# Side-chain replacements in a nanobody designed against a BrnT family toxin

The target is a bacterial BrnT family toxin: MNLIYNGFEWDKGNTDKSFLKHGVSCEEAEQIFGLDPFIFEDSKHSTLQEKRFIALGETISAKLLFIAFTLRKNLLRIISARPMSQKERTWHENQRKKESF

The starting nanobody, numbered sequentially along its chain: EVQLQASGGGFVQPGGSLRLSCAASGSGGFVNYVGWFRQAPGKEREFVSAINVFLLGISYYADSVKGRFTISRDNSKNTVYLQMNSLRAEDTATYYCAPGLDRSSLFEYQYWGQGTQVTVSS

The predicted pose of the binder on its target:
Amino acid sequence: MNLIYNGFEWDKGNTDKSFLKHGVSCEEAEQIFGLDPFIFEDSKHSTLQEKRFIALGETISAKLLFIAFTLRKNLLRIISARPMSQKERTWHENQRKKESF
Amino acid sequence: EVQLQASGGGFVQPGGSLRLSCAASGSGGFVNYVGWFRQAPGKEREFVSAINVFLLGISYYADSVKGRFTISRDNSKNTVYLQMNSLRAEDTATYYCAPGLDRSSLFEYQYWGQGTQVTVSS
Repeated sequence: MNLIYNGFEWDKGNTDKSFLKHGVSCEEAEQIFGLDPFIFEDSKHSTLQEKRFIALGETISAKLLFIAFTLRKNLLRIISARPMSQKERTWHENQRKKESF
Repeated sequence: EVQLQASGGGFVQPGGSLRLSCAASGSGGFVNYVGWFRQAPGKEREFVSAINVFLLGISYYADSVKGRFTISRDNSKNTVYLQMNSLRAEDTATYYCAPGLDRSSLFEYQYWGQGTQVTVSS
């Protein structure tokens, strides 16, 4: 099993990006990964060298986020984090009703 | 690509204990969950337990095993464990482990391997 080493990669390129653009702090973005998000591959933006993923989840304060991320050297690198769109919120609500365990 | 291998099965008397291991091999790929499933002869494969292996390690259990089975992880060994206590004849099955990106994708996994046999009998 390639268990991912727990941790996030932050540097100048991504630390303030989502806050300045969408009002989503680093702390808020990190929260959703501990609160059972839905995760799927973003095949549109994935390359052979670097796969991209989308996480849909909510923060402790119930803020609903869309997060694009990748994995680098066993760290999770958040590329962007923003509030969910209306379509994404509707999809998320429906998926929560379908959970099987 | 990540492949998971279950091991540690065996023969045990009712009330006994076993610990199963799920070891990863291969490279690449993101694994957010590891789940245990079991299948007895003539029955459909059923969910047993799952653990989030990325950040918080939150664990989930089928009602039939709650309080008796404990799932855990050791990231330094790339291994997930299933500690099975107070075993009963109804726990007899082949046990399999599977990876997933989210809770629902565990049920979409197709590469089940051979699994490990657990037999509970007096």

Every structure and binding outcome described here is a computational prediction, and none has been measured.

## Trial 1

What does Gly26Glu + Leu101Asp do, putting acids into the binder's CDR1 and CDR3 loops? Predicted binding is reduced, so the starting design remains the baseline, the best design so far. Neither design can be placed reliably on the target, leaving no contacts to compare. Losing glycine's flexibility or leucine's nonpolar surface could be the cost.

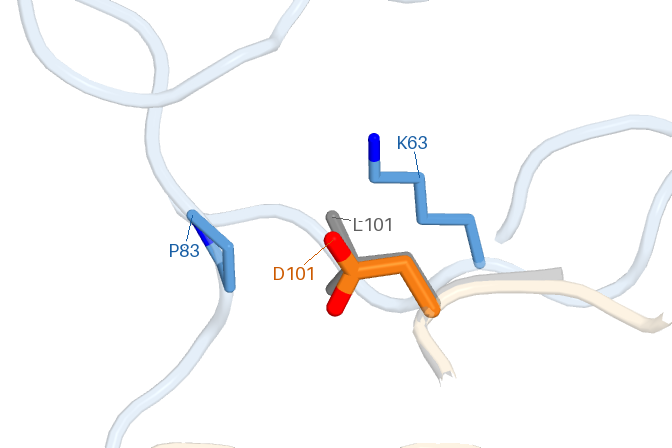
Leu101Asp near target Lys63 and Pro83, with the old binder overlaid on the new pose; the old side chain is gray, the new one orange and the target's residues blue. Here and below, any dashes link polar atoms that lie close in one sampled model; some don't hold up in repeat predictions, and the text doesn't count them.

## Trial 2

How does the binder fare with Gly28Arg + Leu56Ile, in CDR1 and CDR2? The pair reduces predicted binding and is dropped. Arginine adds bulk and positive charge, while isoleucine moves a branch closer to the backbone. With no dependable model of either complex, we cannot say which matters.

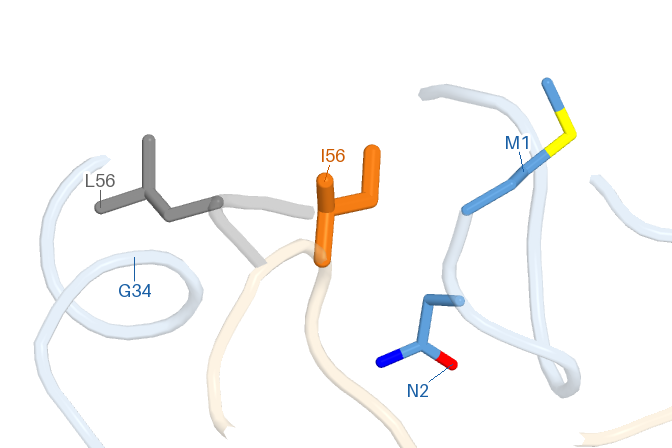
Leu56Ile, with target Met1, Asn2 and Gly34.

## Trial 3

What if aromatic rings in CDR1 and CDR2 give way to polar chains, through Tyr33Gln + Phe54Arg? Predicted binding is reduced, and the baseline stays. The binder's placement is still uncertain, but the rings may offer broad surfaces for burial that flexible, polar chains cannot match.

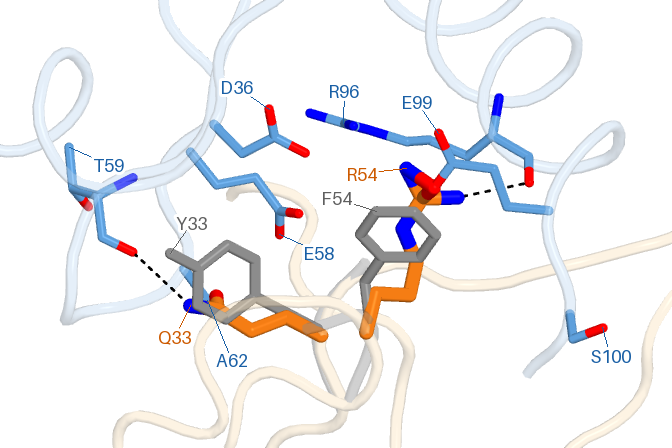
Tyr33Gln + Phe54Arg, with the old binder overlaid on the new pose and target residues including Asp36, Glu58 and Glu99.

## Trial 4

Where does Leu56His + Arg103Ile lead, making CDR2 more polar and CDR3 less so? It leads to reduced predicted binding and is set aside. One loop gives up a hydrophobic side chain and the other a positive charge, but no trustworthy contacts tie the result to either.

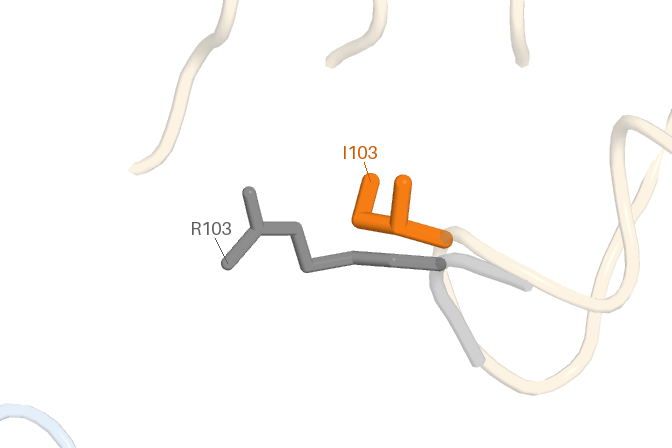
Arg103Ile, with the old binder overlaid on the new pose and no target residue near enough to draw.

## Trial 5

How does CDR1 take Phe30Pro on its own? Predicted binding is reduced, so the binder keeps Phe30. Proline removes the aromatic ring and restricts the backbone. Either effect could be responsible, since the interface remains unresolved.

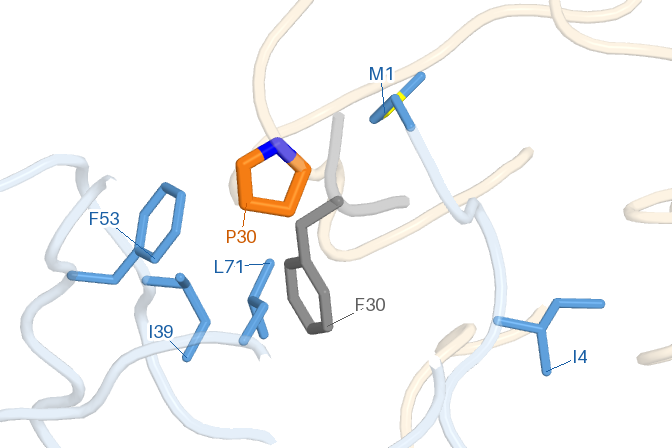
Phe30Pro, with target Met1, Ile4, Ile39, Phe53 and Leu71.

## Trial 6

What comes of enlarging side chains in CDR1 and CDR3 with Gly29Lys + Leu106Trp? The result is reduced predicted binding, and neither replacement is kept. A long, charged lysine and a bulky tryptophan might disturb the loops, though there is no reliable complex in which to check.

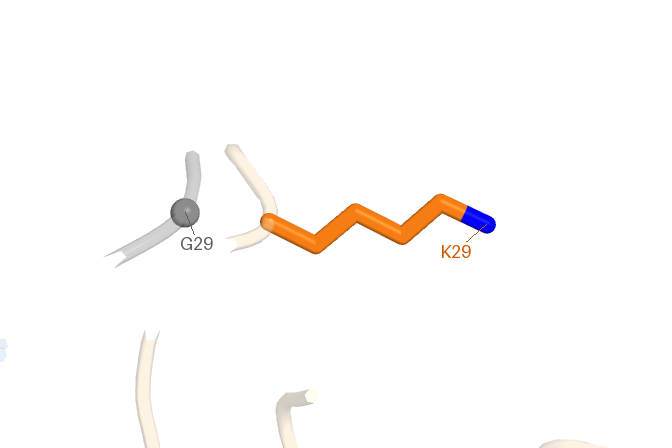
Gly29Lys, with no target residue within drawing range.

## Trial 7

Does a negative charge in CDR2, from Ile58Asp, make a difference? Predicted binding is essentially unchanged, and the baseline retains isoleucine. Burying an unpaired charge is usually costly, so this position may be fairly exposed at this stage. The binding geometry is too uncertain to confirm that.

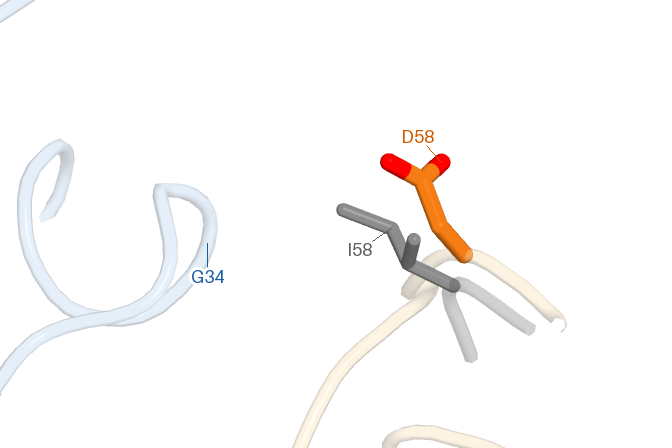
Ile58Asp beside target Gly34.

## Trial 8

And a negative charge in CDR1, from Gly28Asp? This leaves predicted binding about the same and is not adopted. Binder position 28 appears to tolerate a small acid, although the nanobody still has no settled position on the target.

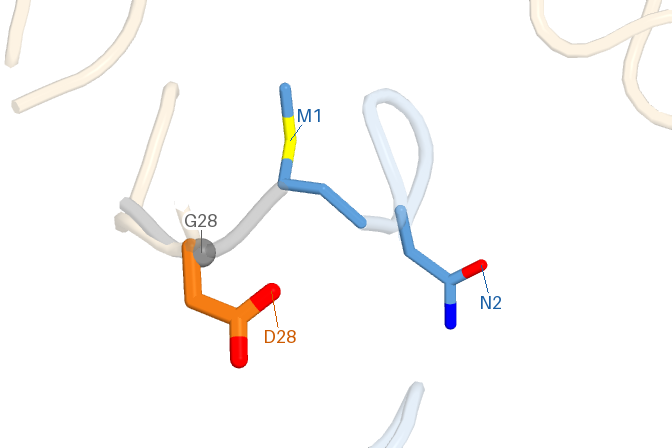
Gly28Asp near target Met1 and Asn2.

## Trial 9

What happens when Phe54Asn + Asp102Tyr takes a ring from CDR2 and adds one to CDR3? Predicted binding is reduced, and the baseline stands. No firm contacts explain it. As in trial 3, losing binder Phe54 accompanies a setback, but the partner replacement again prevents us from assigning blame.

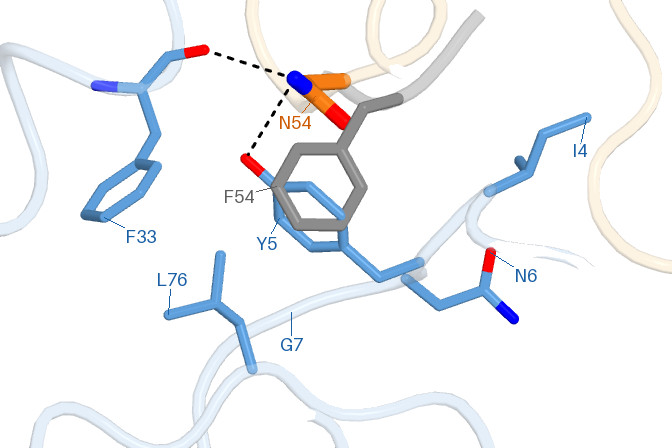
Phe54Asn among target Ile4, Tyr5, Asn6, Gly7, Phe33 and Leu76.

## Trial 10

What does Arg103Val alone do in CDR3? It reduces predicted binding, so arginine stays. Although the complex remains ill defined, this isolated replacement suggests that arginine's charge or reach supplies something a short hydrophobic chain lacks, which also fits trial 4.

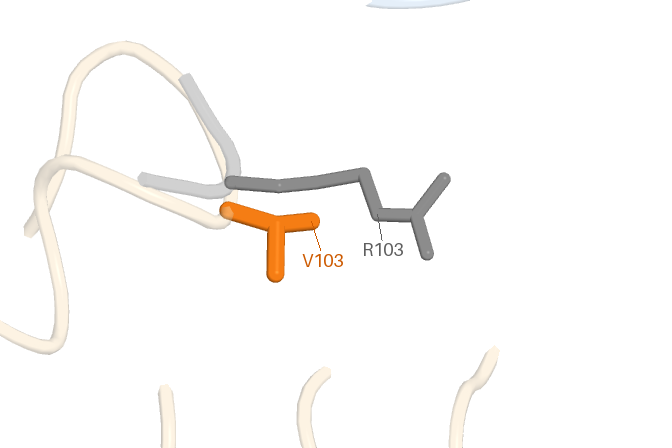
Arg103Val, with the old binder overlaid on the new pose and no target residue close enough to show.

## Trial 11

How about Gly28Lys + Val34Gly, both in CDR1? Predicted binding is reduced, and the pair is discarded. Removing the valine side chain could loosen the base of the loop, or the lysine could be unwelcome. Without a credible interface, both remain guesses.

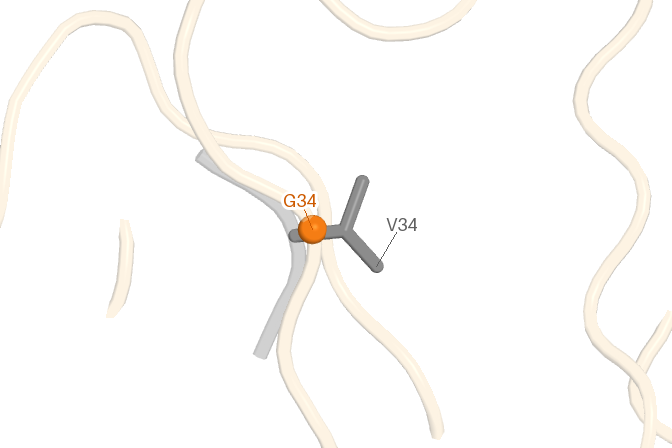
Val34Gly, with the old binder overlaid on the new pose and no target residue in range.

## Trial 12

What follows from Val31Ile + Asn32Leu, at neighboring CDR1 positions? Predicted binding is improved, and this design becomes the baseline.

The binder previously had no reliable placement, and now it has one. Its Ile31 rests against target Leu3, and its Leu32 against target Pro37. Isoleucine extends valine by a carbon, while leucine exchanges a polar amide for hydrocarbon of similar size. Both target partners are nonpolar, so a better hydrophobic match is a plausible explanation, though this trial cannot divide the credit.

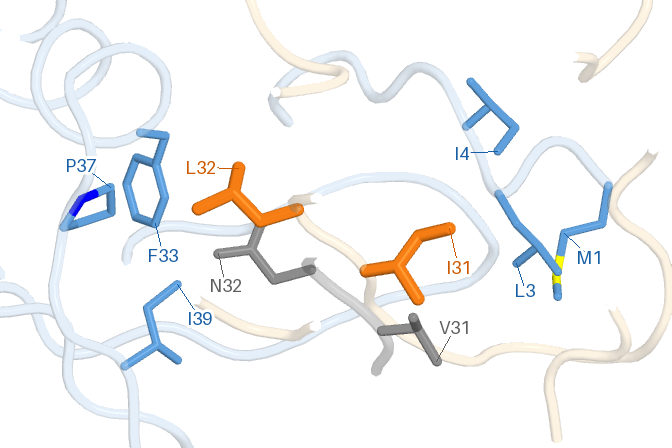
Val31Ile + Asn32Leu, with target residues including Leu3, Ile4, Phe33 and Pro37.

## Trial 13

What if Gly28Thr + Ile31Val adds a threonine to CDR1 and restores its original valine? Predicted binding is practically unchanged, and the baseline keeps Gly28 and Ile31.

Binder position 28 trades a glancing contact with target Met1 for an equally faint one with Asn2. Val31 loses isoleucine's contact with target Leu3 and finds no lasting substitute. That this costs so little hints that Leu32 matters more in trial 12, although the threonine makes the comparison imperfect.

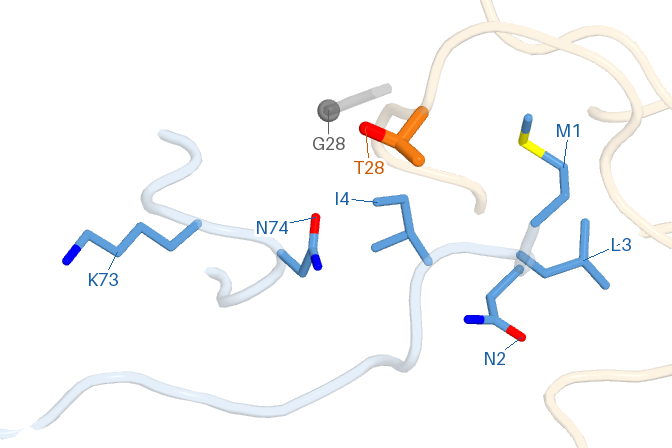
Gly28Thr, with target Met1 through Ile4, Lys73 and Asn74.

## Trial 14

How does an aromatic ring compare with a branched chain in CDR2, in Leu56Phe? The replacement improves predicted binding and joins the baseline.

Binder Leu56 only grazes target Leu35, whereas Phe56 lies against Gly34, Leu35 and Ile60. As the sole replacement, it earns the credit. The broad ring probably covers this patch more fully: glycine leaves the target's backbone accessible, and the nearby leucine and isoleucine offer nonpolar surface to bury.

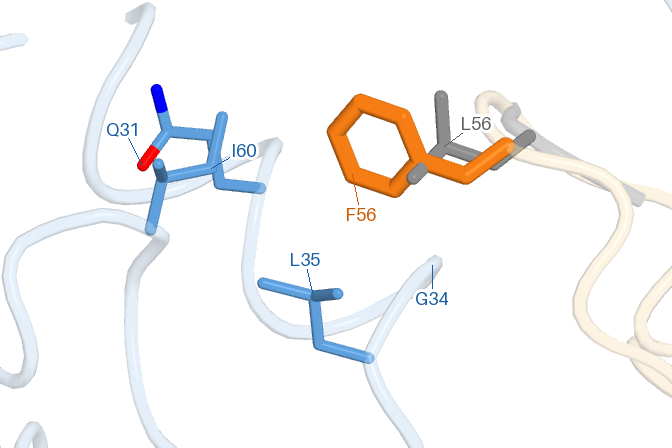
Leu56Phe, with target Gln31, Gly34, Leu35 and Ile60.

## Trial 15

What is the effect of Leu55Gln + Arg103Ile, in CDR2 and CDR3? Predicted binding is greatly reduced, so the baseline holds.

In the baseline, binder Leu55 sits against target Gln31 and Gly34. Binder Arg103 lies along target Asp36 and Phe101 and forms a salt bridge with that aspartate, despite the positive target Arg96 nearby. The variant can no longer be placed with confidence. Isoleucine cannot form the salt bridge, and glutamine is harder to bury than leucine, so both replacements may contribute.

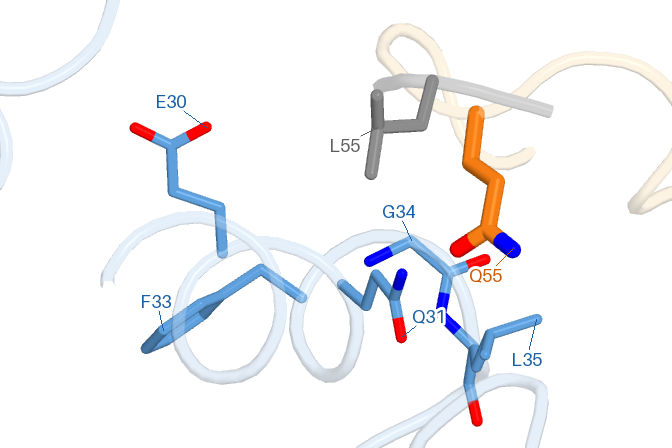
Leu55Gln, with the variant overlaid on the earlier pose beside target Glu30, Gln31, Phe33, Gly34 and Leu35.

## Trial 16

What should we expect from Tyr33Trp + Gln110Asp, a larger ring in CDR1 and an acid in CDR3? Predicted binding is improved, and both replacements are carried forward.

Binder Tyr33 makes a hydrogen bond to target Asp36, whereas Trp33 presses against that residue instead. Binder position 110 has no persistent target contact in either form. Elsewhere, binder Asn52 gains a hydrogen bond to the backbone of target Leu35, Phe56 reaches target Gln31, and Asp102 meets target Phe38. Binder Ala50 and Leu106 lose touch with target Phe101. The larger ring may seat the loops differently, but an indirect effect of Asp110 cannot be excluded.

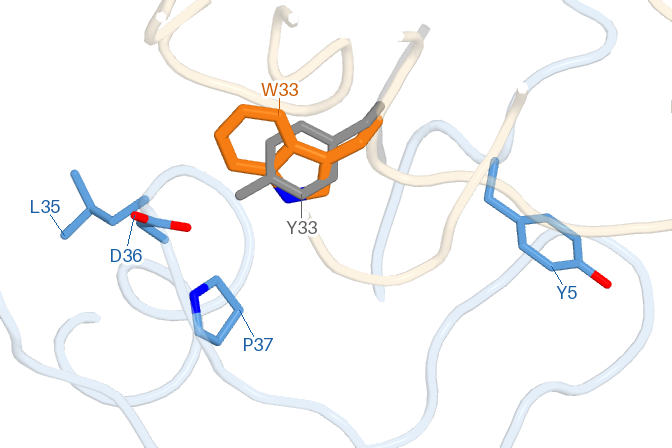
Tyr33Trp, with target Tyr5, Leu35, Asp36 and Pro37.

## Trial 17

What if ring and amide change places within CDR2, through Asn52Tyr + Phe54Gln? Predicted binding is sharply reduced, and the variant is dropped.

The baseline's Asn52 hydrogen-bonds to the backbone of target Phe33 and Leu35 while touching Gly34. Its Phe54 nestles among target Tyr5, Asn6, Gly7, Phe8 and Phe33. After the replacements, no dependable arrangement remains. Tyrosine is probably too large to reproduce asparagine's close backbone bonds, and glutamine seems a poor substitute in a partly aromatic pocket. The two effects cannot be separated here.

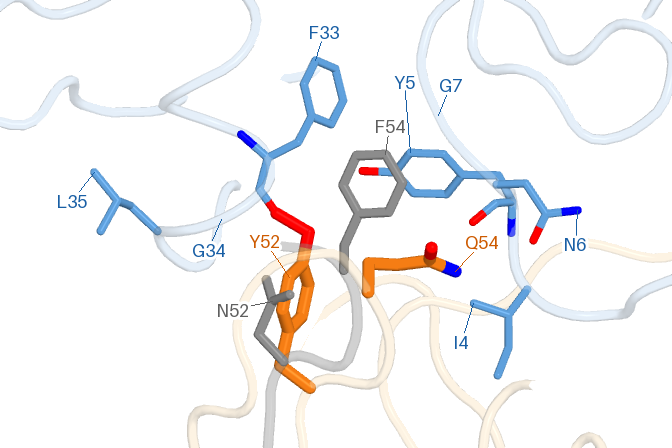
Asn52Tyr + Phe54Gln, with target Ile4 through Gly7 and Phe33 through Leu35.

## Trial 18

How does Asn52Tyr + Arg103Met fare, pairing that CDR2 tyrosine with a long, neutral chain in CDR3? It brings a large reduction in predicted binding, and the baseline is retained.

The model no longer settles on a binding position. Along with the asparagine that bonds to the target's backbone, the binder loses Arg103, which now makes salt bridges to target Asp36 and Glu99. Methionine has much of arginine's length but no charge. That fits a need for charge here, although Tyr52 could also account for the loss.

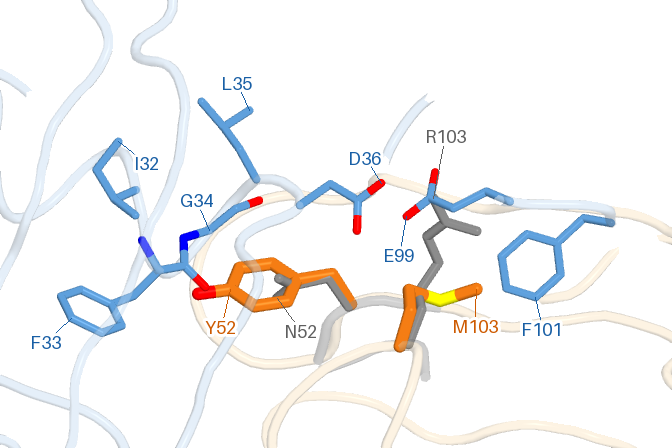
Asn52Tyr + Arg103Met, with the variant overlaid on the earlier pose beside target Ile32 through Asp36, Glu99 and Phe101.

## Trial 19

What about Ile31Val + Asn52Ile, trimming a CDR1 side chain and putting a compact hydrophobic one into CDR2? Predicted binding is strongly reduced, and neither replacement is kept.

Binder Ile31, by now against target Ile4, gives way to a valine that touches target Leu3 and makes a backbone hydrogen bond to Asn6. Binder Ile52 contacts target Gly34 and Asp36, but asparagine's hydrogen bonds are gone. Binder Trp33 and Ala50 pick up target Phe101, while Phe56 leaves target Gln31, Asn78 loses its bond to the backbone of target Met1, and Arg103 no longer fits closely against target Asp36. Since valine is tolerated in trial 13, on an earlier baseline, losing Asn52 is the likelier cause.

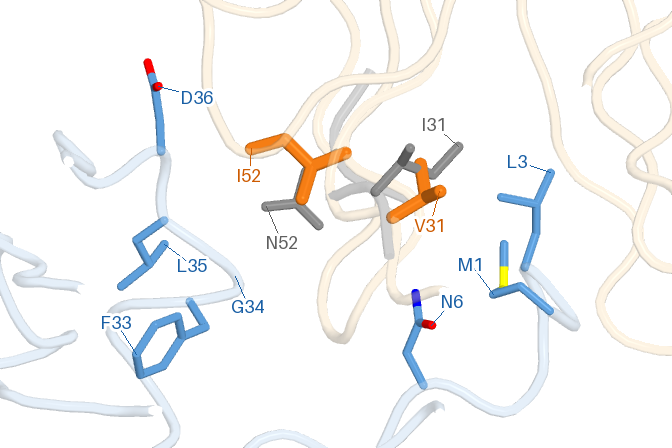
Ile31Val + Asn52Ile, with target Met1, Leu3, Asn6 and Phe33 through Asp36.

## What does this target want from a binder?

The best design overall carries Val31Ile + Asn32Leu + Tyr33Trp + Leu56Phe + Gln110Asp. Its predicted binding is greatly improved over the start, and its interface is modelled with moderate confidence.

Its sequence is: EVQLQASGGGFVQPGGSLRLSCAASGSGGFILWVGWFRQAPGKEREFVSAINVFLFGISYYADSVKGRFTISRDNSKNTVYLQMNSLRAEDTATYYCAPGLDRSSLFEYDYWGQGTQVTVSS

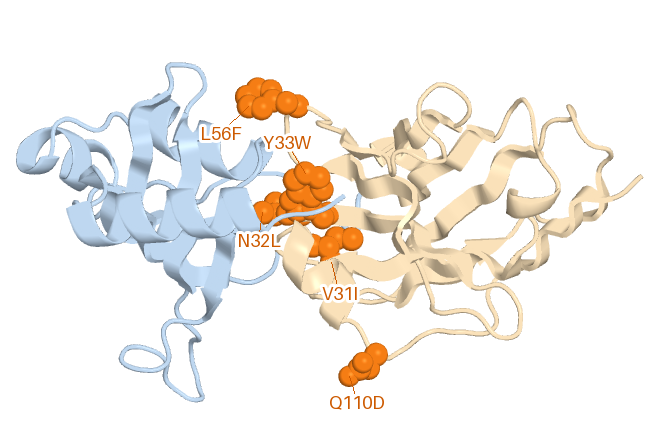
The whole final complex, with the target pale blue, the binder pale orange and side chains that differ from the start as orange spheres.

The predictions favor hydrophobic and aromatic side chains across CDR1 and CDR2. In CDR1, Phe30 meets target Tyr5, Leu71 and Leu76, Leu32 now meets target Phe33, and Trp33 lies against target Asp36. Binder position 31 appears to accept isoleucine or valine. In CDR2, rings are favored at position 54, against target Tyr5 through Phe8 and Phe33, and at position 56, against target Gln31, Gly34, Leu35 and Ile60, with binder Leu55 between them. In CDR3, Leu101 extends the nonpolar contact to target Ile39 and Phe53.

They also favor two polar anchors on the binder: a small amide at position 52 to bond with the target's backbone, and arginine at 103 to pair with target Asp36 and Glu99.

The predictions argue against proline at binder position 30 and uncharged, hydrophobic chains at 103. On the less certain evidence of paired replacements, they also disfavor bulky or nonpolar chains at 52 and polar ones at 54, 55 or 101.